Client: This site puts positively charged side chains right beside greasy ones, on a surface of helix and strand. How does a nanobody satisfy both kinds of chemistry? My target is a type II toxin-antitoxin system RelE/ParE family toxin from Rhizobium.

Target sequence: MIALEFDKRFRKAVIALDDESRRRAQKALKLFMENPRHPSLNFEVVLSSANYFTILVDRSRRILLEAIDVKIYRVFDIGSHDYIYRKYG

Starting nanobody: QVQLVESGGGLVQAGGSLRLSCAASGFTVSDYVMRWYRQAPGKEREWVAAIDSEDDDTYYADSVKGRFTISRDNAKNTVYLQMNSLKPEDTAVYYCNVLIVTRTTFGDEYWGQGTQVTVSA

Structure prediction before any mutation:
């Protein structure tokens, strides 16, 4: 099972999420820990040199992840596709 | 068991002030994100304010910026909402909320029972 560490940037972003968006993010992260290959997550590389990846939360939002060790990911940020790829890509 | 008990609501004239309190038990208020929400009759519950656990950064909805202040008293394990320059549209039941988010946990939220604030014209 994958372990997660939540970066301060992500924790601050969660403060501003409405309840529905927060629950969708939690569901996506739980599924990622259990099965990162699940098709609904669309787990993909953003920047391989930094070990940055994304997963889908819903139609409009992605979570940015950093692979920091075998089966350990840091959850860095959440935002739109364009925001995530502009900032981290 | 997490409990949140709001108090300090009441009837106030427009332009007045109230201070709401949220007494917490079952956890330490400085460890987690604490939030205030409100719900007006016939409307959905909306976020009002939040205070971060790490650096006490505060956040506000646009409709209350400059008028409301969230704070916490760690010795009393209590969170406050100071509401100034109150308007009739601030009339609502106000709820305290804790969001269990740490470096290692993205967990559940818990709600208080709410306290009524009524602002008369």
């Amino acid at each position: 099972m994958i372990a997660l560490e939540f970066d301060k940037r992500f924790r601050k972003a969660v403060i501003a999420l409405d309840d529905e968006s927060r629950r969708r993010a939690q569901k996506a992260l739980k599924l990622f820990m259990e099965n990162p290959r699940h098709p609904s997550l669309n787990f993909e590389v953003v920047l391989s040199s930094a070990n940055y990846f994304t997963i889908l939360v819903d139609r409009s939002r992605r979570i940015l992840l950093e692979a920091i060790d075998v089966k350990i990911y840091r959850v860095f940020d959440i935002g739109s596709h364009d925001y995530i790829y502009r900032k981290y890509g | 068991q997490v409990q949140l008990v709001e108090s300090g609501g009441g009837l106030v004239q427009a332009g007045g002030s109230l201070r709401l309190s949220c007494a917490a038990s079952g956890f330490t208020v400085s460890d987690y994100v604490m939030r205030w929400y409100r719900q007006a009759p016939g409307k959905e519950r909306e976020w009002v304010a939040a205070i971060d656990s790490e650096d006490d950064d505060t956040y506000y909805a646009d409709s209350v910026k400059g008028r409301f202040t969230i704070s916490r008293d760690n010795a009393k394990n209590t969170v406050y909402l100071q509401m100034n320059s109150l308007k009739p549209e601030d009339t609502a039941v106000y709820y305290c909320n804790v969001l269990i988010v740490t470096r290692t946990t993205f967990g559940d939220e818990y709600w208080g029972q709410g306290t009524q604030v009524t602002v008369s014209a």

Consultant: Every effect I describe comes from a computed structure, and none is confirmed by experiment. Numbering runs sequentially along each chain, without an antibody scheme. Initially, the binder's acidic CDR2 loop faces target K8, R11 and K12. From CDR3, R103 forms a salt bridge with target E5 and a backbone hydrogen bond with target F6, while F106 lies among several hydrophobic side chains.

Client: What do the binder swaps A50I and F106K do together?

Consultant: Predicted binding is reduced, and the model cannot place the variant reliably. A50 in CDR2 only grazes target I15, whereas F106 contacts target F6, F10, V14, R22, A25, Q26 and L29. Lysine may be uncomfortable in that largely greasy patch, or isoleucine may crowd I15. This round cannot separate them.

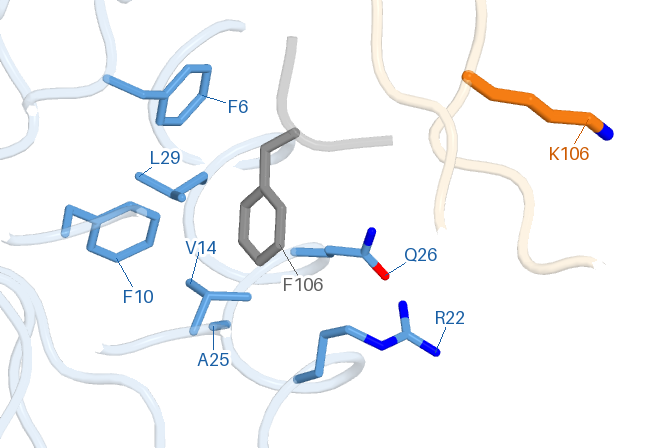
F106K overlaid on the earlier pose near target F6, F10, V14 and L29, with the old side chain gray, the new one orange and target residues blue. In every panel, a dashed line is a polar contact in that particular model; the text follows the consensus of the predictions, so the two can differ.

Client: And D55S with T105S?

Consultant: The pair is predicted to weaken binding, leaving the pose uncertain. D55 in CDR2 forms salt bridges with target K8 and K12, while T105 in CDR3 just brushes target F6. Losing the charge is a plausible cause, though neither swap is tested alone.

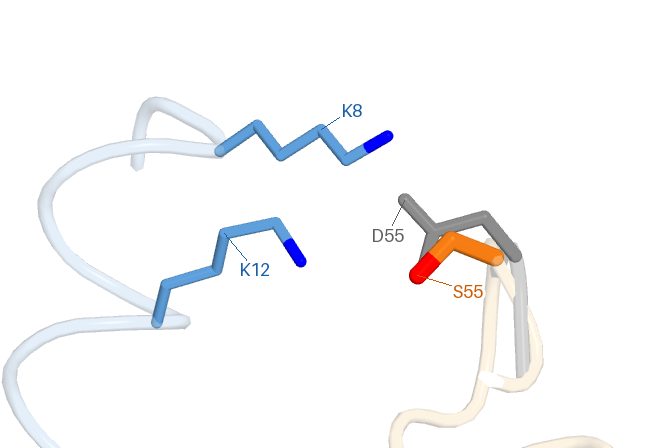
D55S overlaid on the earlier pose, with target K8 and K12.

Client: What about L99G?

Consultant: It is predicted to be deleterious, with no dependable pose. This CDR3 leucine rests against target R22, whose long stem offers a nonpolar surface. Glycine removes that side chain and may also loosen the loop.

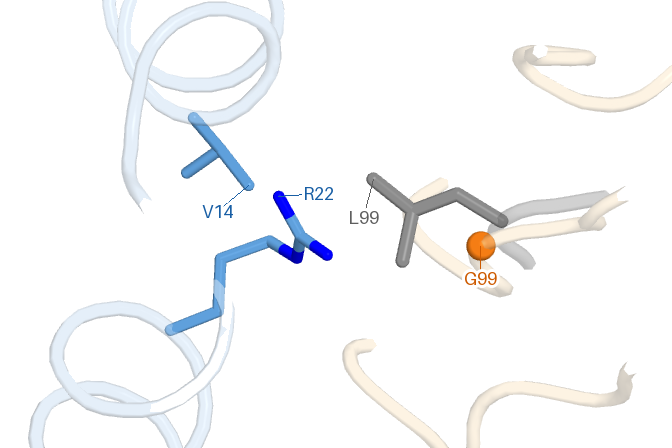
L99G with target V14 and R22.

Client: How does D57N fare?

Consultant: Predicted binding is reduced, and the placement becomes doubtful. D57 in CDR2 forms a salt bridge with target K12. Asparagine has nearly the same shape without the charge, which suggests that charge matters here.

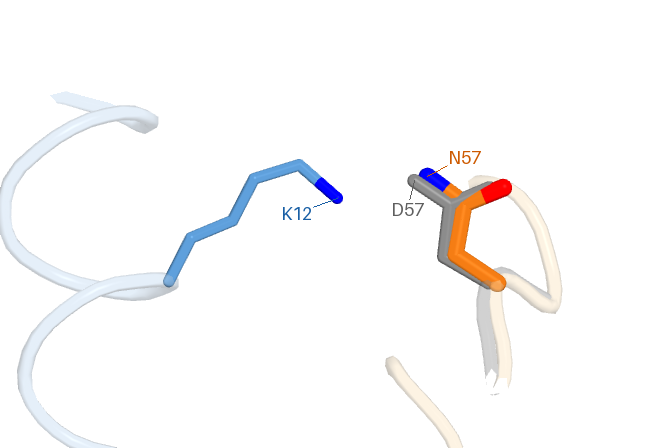
D57N overlaid on the earlier pose, with target K12.

Client: And D57T?

Consultant: That is also predicted to weaken binding, again without a trustworthy pose. Threonine can hydrogen bond but cannot replace the salt bridge to target K12. Both neutral replacements point to a preference for an acid in this design.

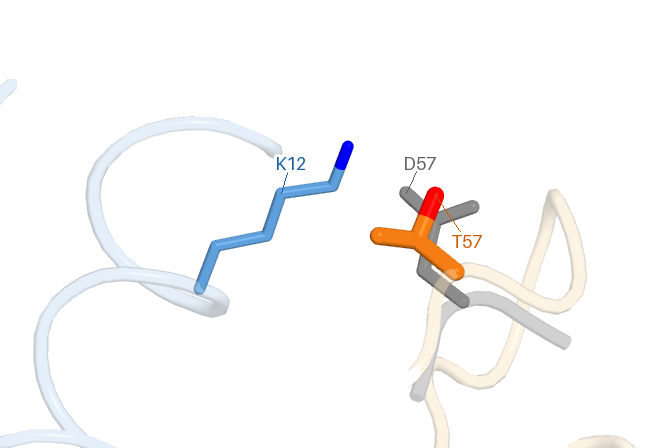
D57T with target K12.

Client: What happens with E109R?

Consultant: The swap is predicted to be deleterious, and the docking is unresolved. E109 in CDR3 sits near the like-charged target D19 but forms a salt bridge with target R22. Arginine might suit D19, yet would probably repel R22.

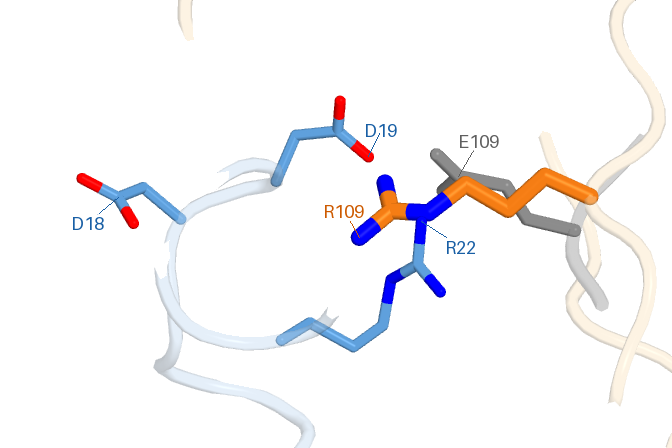
E109R overlaid on the earlier pose, with target D18, D19 and R22.

Client: How about D52T with L99I?

Consultant: Predicted binding is reduced, with no reliable arrangement of the chains. D52 in CDR2 pairs with target K12 and touches I15, and L99 leans on target R22. Threonine drops a charge, while isoleucine branches closer to the backbone than leucine. Either could be responsible.

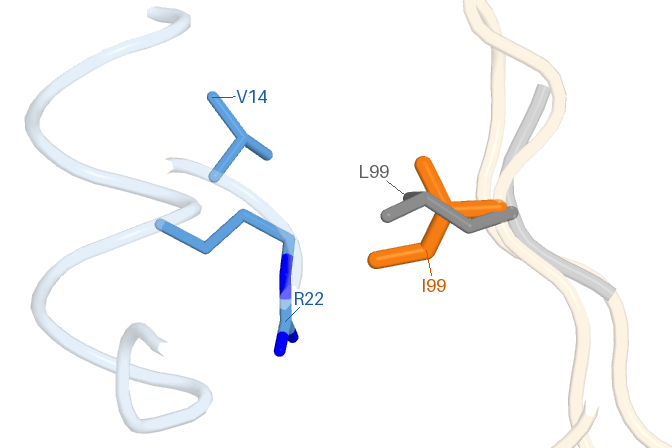
L99I with target V14 and R22.

Client: And V33W with E109Y?

Consultant: Together they are predicted to weaken binding, and the pose is uncertain. V33 in CDR1 fits against target I15, where tryptophan may be too large. Tyrosine gives up the bridge from E109 to target R22 and adds bulk too. The starting design remains the running best.

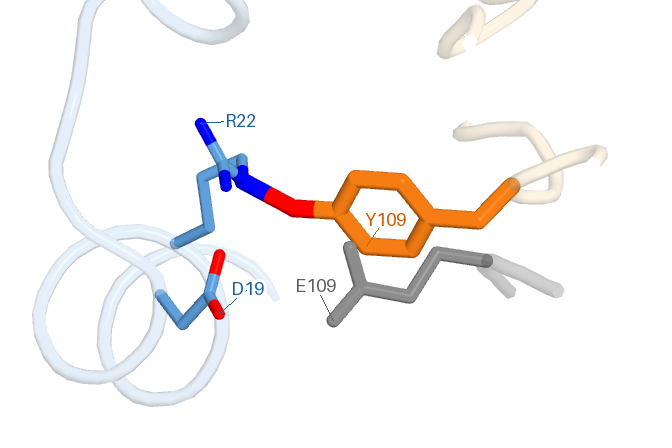
E109Y with target D19 and R22.

Client: What does R35S do?

Consultant: Predicted binding is improved, making this the running best. R35 in CDR1 holds a positive charge close to target R22, whereas the small, neutral serine only skims target I15. Framework Y37 now hydrogen bonds to target R22 and the I15 backbone, and framework W47 settles against I15. Binder D52, D55 and D57 lose their bridges to target K12, so those particular pairings are dispensable. I infer that relieving the repulsion lets the binder sit more favorably.

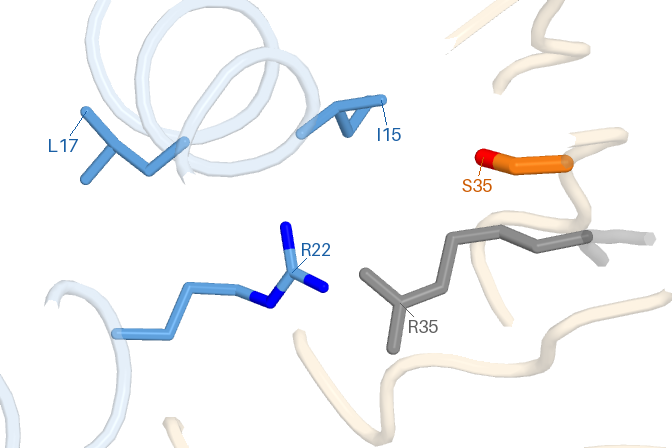
R35S with target I15, L17 and R22.

Client: With S35 in place, what about V101L?

Consultant: It is predicted to be beneficial and joins the running best. Both side chains at this CDR3 position lie against target R11, and binder W47 gains contact with target A16. The longer leucine may cover the arginine's stem better, though the contacts change little.

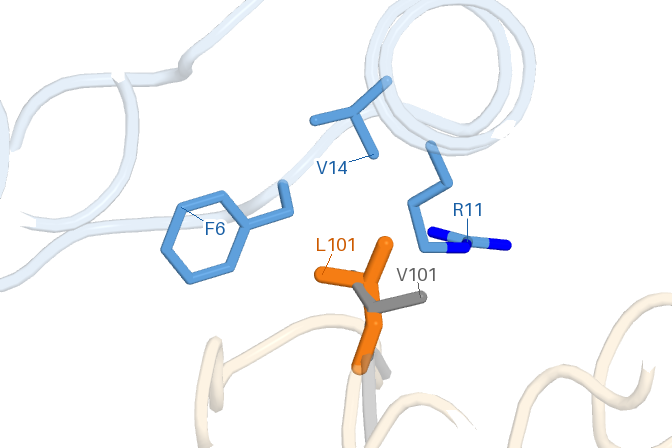
V101L with target F6, R11 and V14.

Client: And D108S?

Consultant: Predicted binding is sharply reduced. D108 in CDR3 scarcely reaches target Q26, and serine makes no lasting contact. Elsewhere, binder R103 loses its backbone bond to target F6, and F106 loses target V14 and A25. New contacts, including a bridge from binder R45 to target D19, do not compensate. The aspartate may help hold the loop in shape.

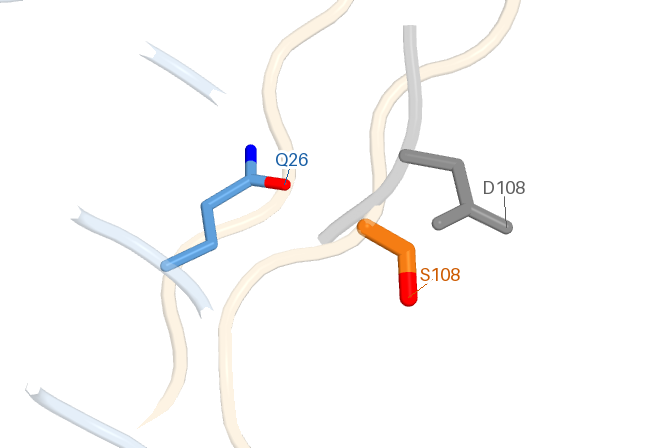
D108S with target Q26.

Client: What happens with F106S?

Consultant: Predicted binding is essentially unchanged, so the running best keeps F106. Serine gives up target F6, F10, V14 and A25, but hydrogen bonds to the Q26 backbone and touches L29 and K30. Binder R103 moves its backbone bond from target F6 to L4, R45 bridges to target D19, and V33 meets target R11. This rearrangement may offset the missing ring. A residue with many contacts is not necessarily irreplaceable.

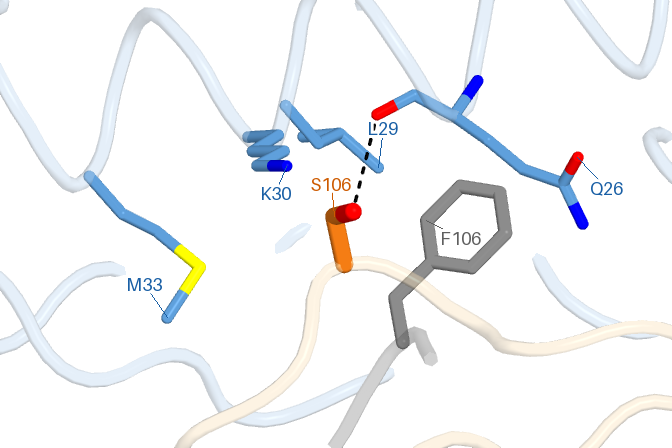
F106S with target Q26, L29, K30 and M33, the old binder overlaid on the new pose.

Client: How does T102R fare?

Consultant: It is predicted to weaken binding greatly. T102 in CDR3 lightly touches target F6 and R11, and arginine only brushes L4 and F6. Binder R103 again shifts its backbone bond to target L4, while F106 loses target F10 and V14. That shift also appears in the neutral round, so it cannot be the whole explanation. A long, positive side chain may unsettle the loop near this basic surface.

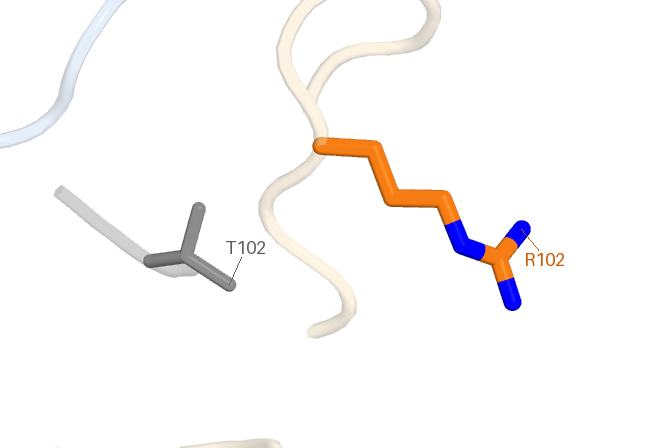
T102R with the old binder overlaid on the new pose, and no target residue close enough to draw.

Client: What about S53G with E109T?

Consultant: Predicted binding is greatly improved, and both swaps enter the running best. Position 53 in CDR2 makes no persistent target contact before or after. T109 rests against target R22 in place of the salt bridge. Binder D55 gains contact with target K8 and a bridge to R11, and Y59 meets target I15. Glycine may let CDR2 adjust, and threonine may avoid repelling target D19 without the bulk of arginine or tyrosine. Neither can be credited alone.

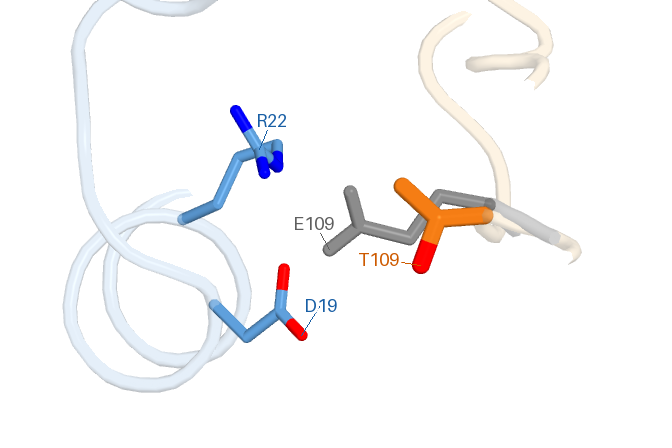
E109T with target D19 and R22.

Client: What does D108S do in this new background?

Consultant: Again it is predicted to be strongly deleterious. Both side chains only graze target Q26. Binder D55 loses its bridge to target R11, and F106 loses target R22, although R45 gains target D19 and L101 gains target F6. The repeated result supports an indirect role for D108, though the contacts do not show the mechanism.

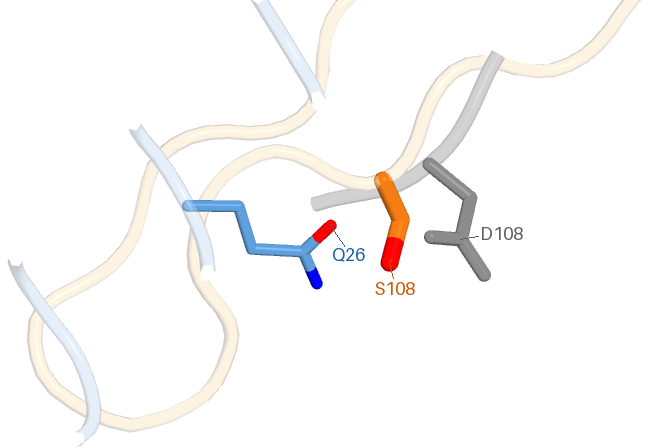
D108S with target Q26.

Client: And E54D?

Consultant: Predicted binding is reduced. Either acid at this CDR2 position lies against target R11, but with aspartate, neighboring D55 loses its K8 contact and R11 bridge. Gains elsewhere, such as a hydrogen bond from binder Y59 to target K8, fall short. The charge is the same, so glutamate's extra length probably helps position the loop.

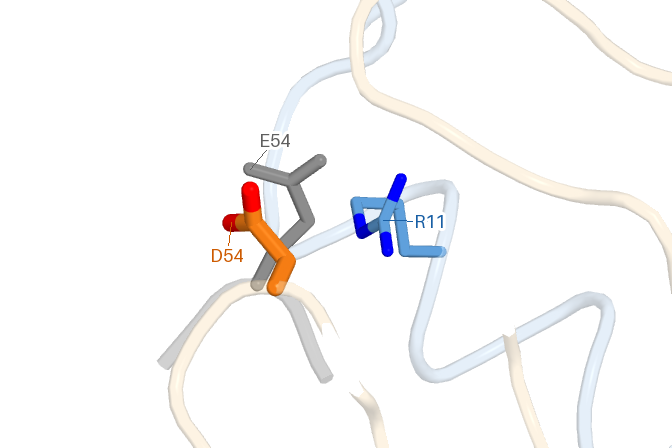
E54D with target R11.

Client: What if A50L accompanies E54D?

Consultant: That pair is predicted to weaken binding severely, with no credible pose. In the running best, A50 sits against target I15 and E54 against R11. Since E54D alone costs less, leucine probably adds harm by crowding I15. That would also fit the earlier round containing A50I.

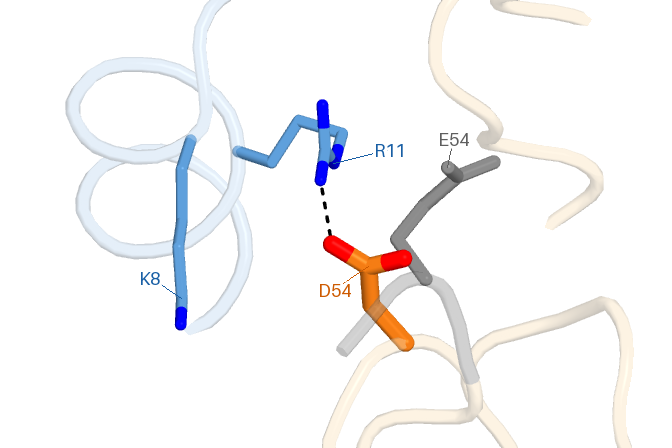
E54D with target K8 and R11.

Client: And E54G?

Consultant: Predicted binding is greatly reduced. Glycine loses the contact with target R11, and binder D55 again loses K8 and R11, despite L101 gaining target V14. The order of glutamate, then aspartate, then glycine suggests that both reach and an acidic side chain are useful here.

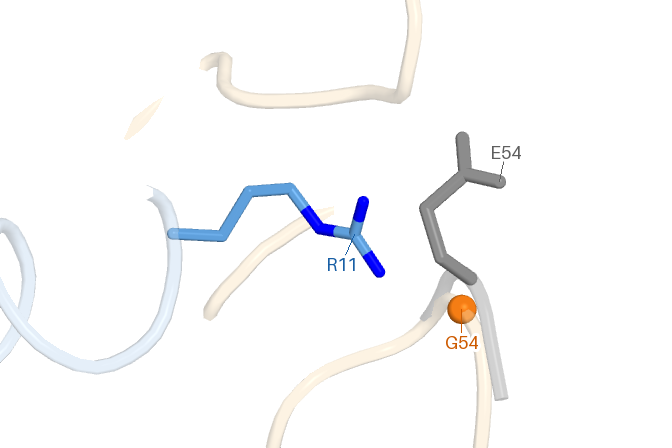
E54G with target R11.

Client: Which design comes out best overall?

Consultant: The one carrying R35S, S53G, V101L and E109T. Its predicted binding is greatly improved over the start, and its interface is modelled with confidence.

Final sequence: QVQLVESGGGLVQAGGSLRLSCAASGFTVSDYVMSWYRQAPGKEREWVAAIDGEDDDTYYADSVKGRFTISRDNAKNTVYLQMNSLKPEDTAVYYCNVLILTRTTFGDTYWGQGTQVTVSA

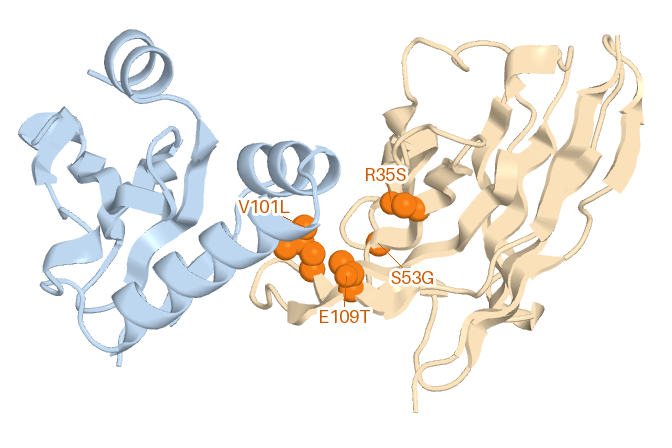
The whole final complex, with the target pale blue, the binder pale orange and side chains that differ from the start as orange spheres.

Client: So what does this target want from a binder?

Consultant: The predictions favor an acidic CDR2 facing target K8 and R11. Binder D52 bridges to R11, D57 to K8 and D55 to both, with the longer E54 lying along R11. Around target I15, they favor small V33 and A50 alongside aromatic W47 and Y59. Leucines at binder 99 and 101 suit target R22 and R11, and compact, neutral residues fit at 35 and 109, the latter supported only in combination with G53.

In CDR3, R103 holds target E5 and the F6 backbone, and G107 hydrogen bonds through its backbone to target Q26. F106 covers the hydrophobic patch, though serine is tolerated there. D108 and T102 are worth keeping despite their faint contacts. The predictions disfavor positive charge near target R22, arginine at binder 102, shortening E54, neutralizing D57 and, more tentatively, extra bulk beside target I15.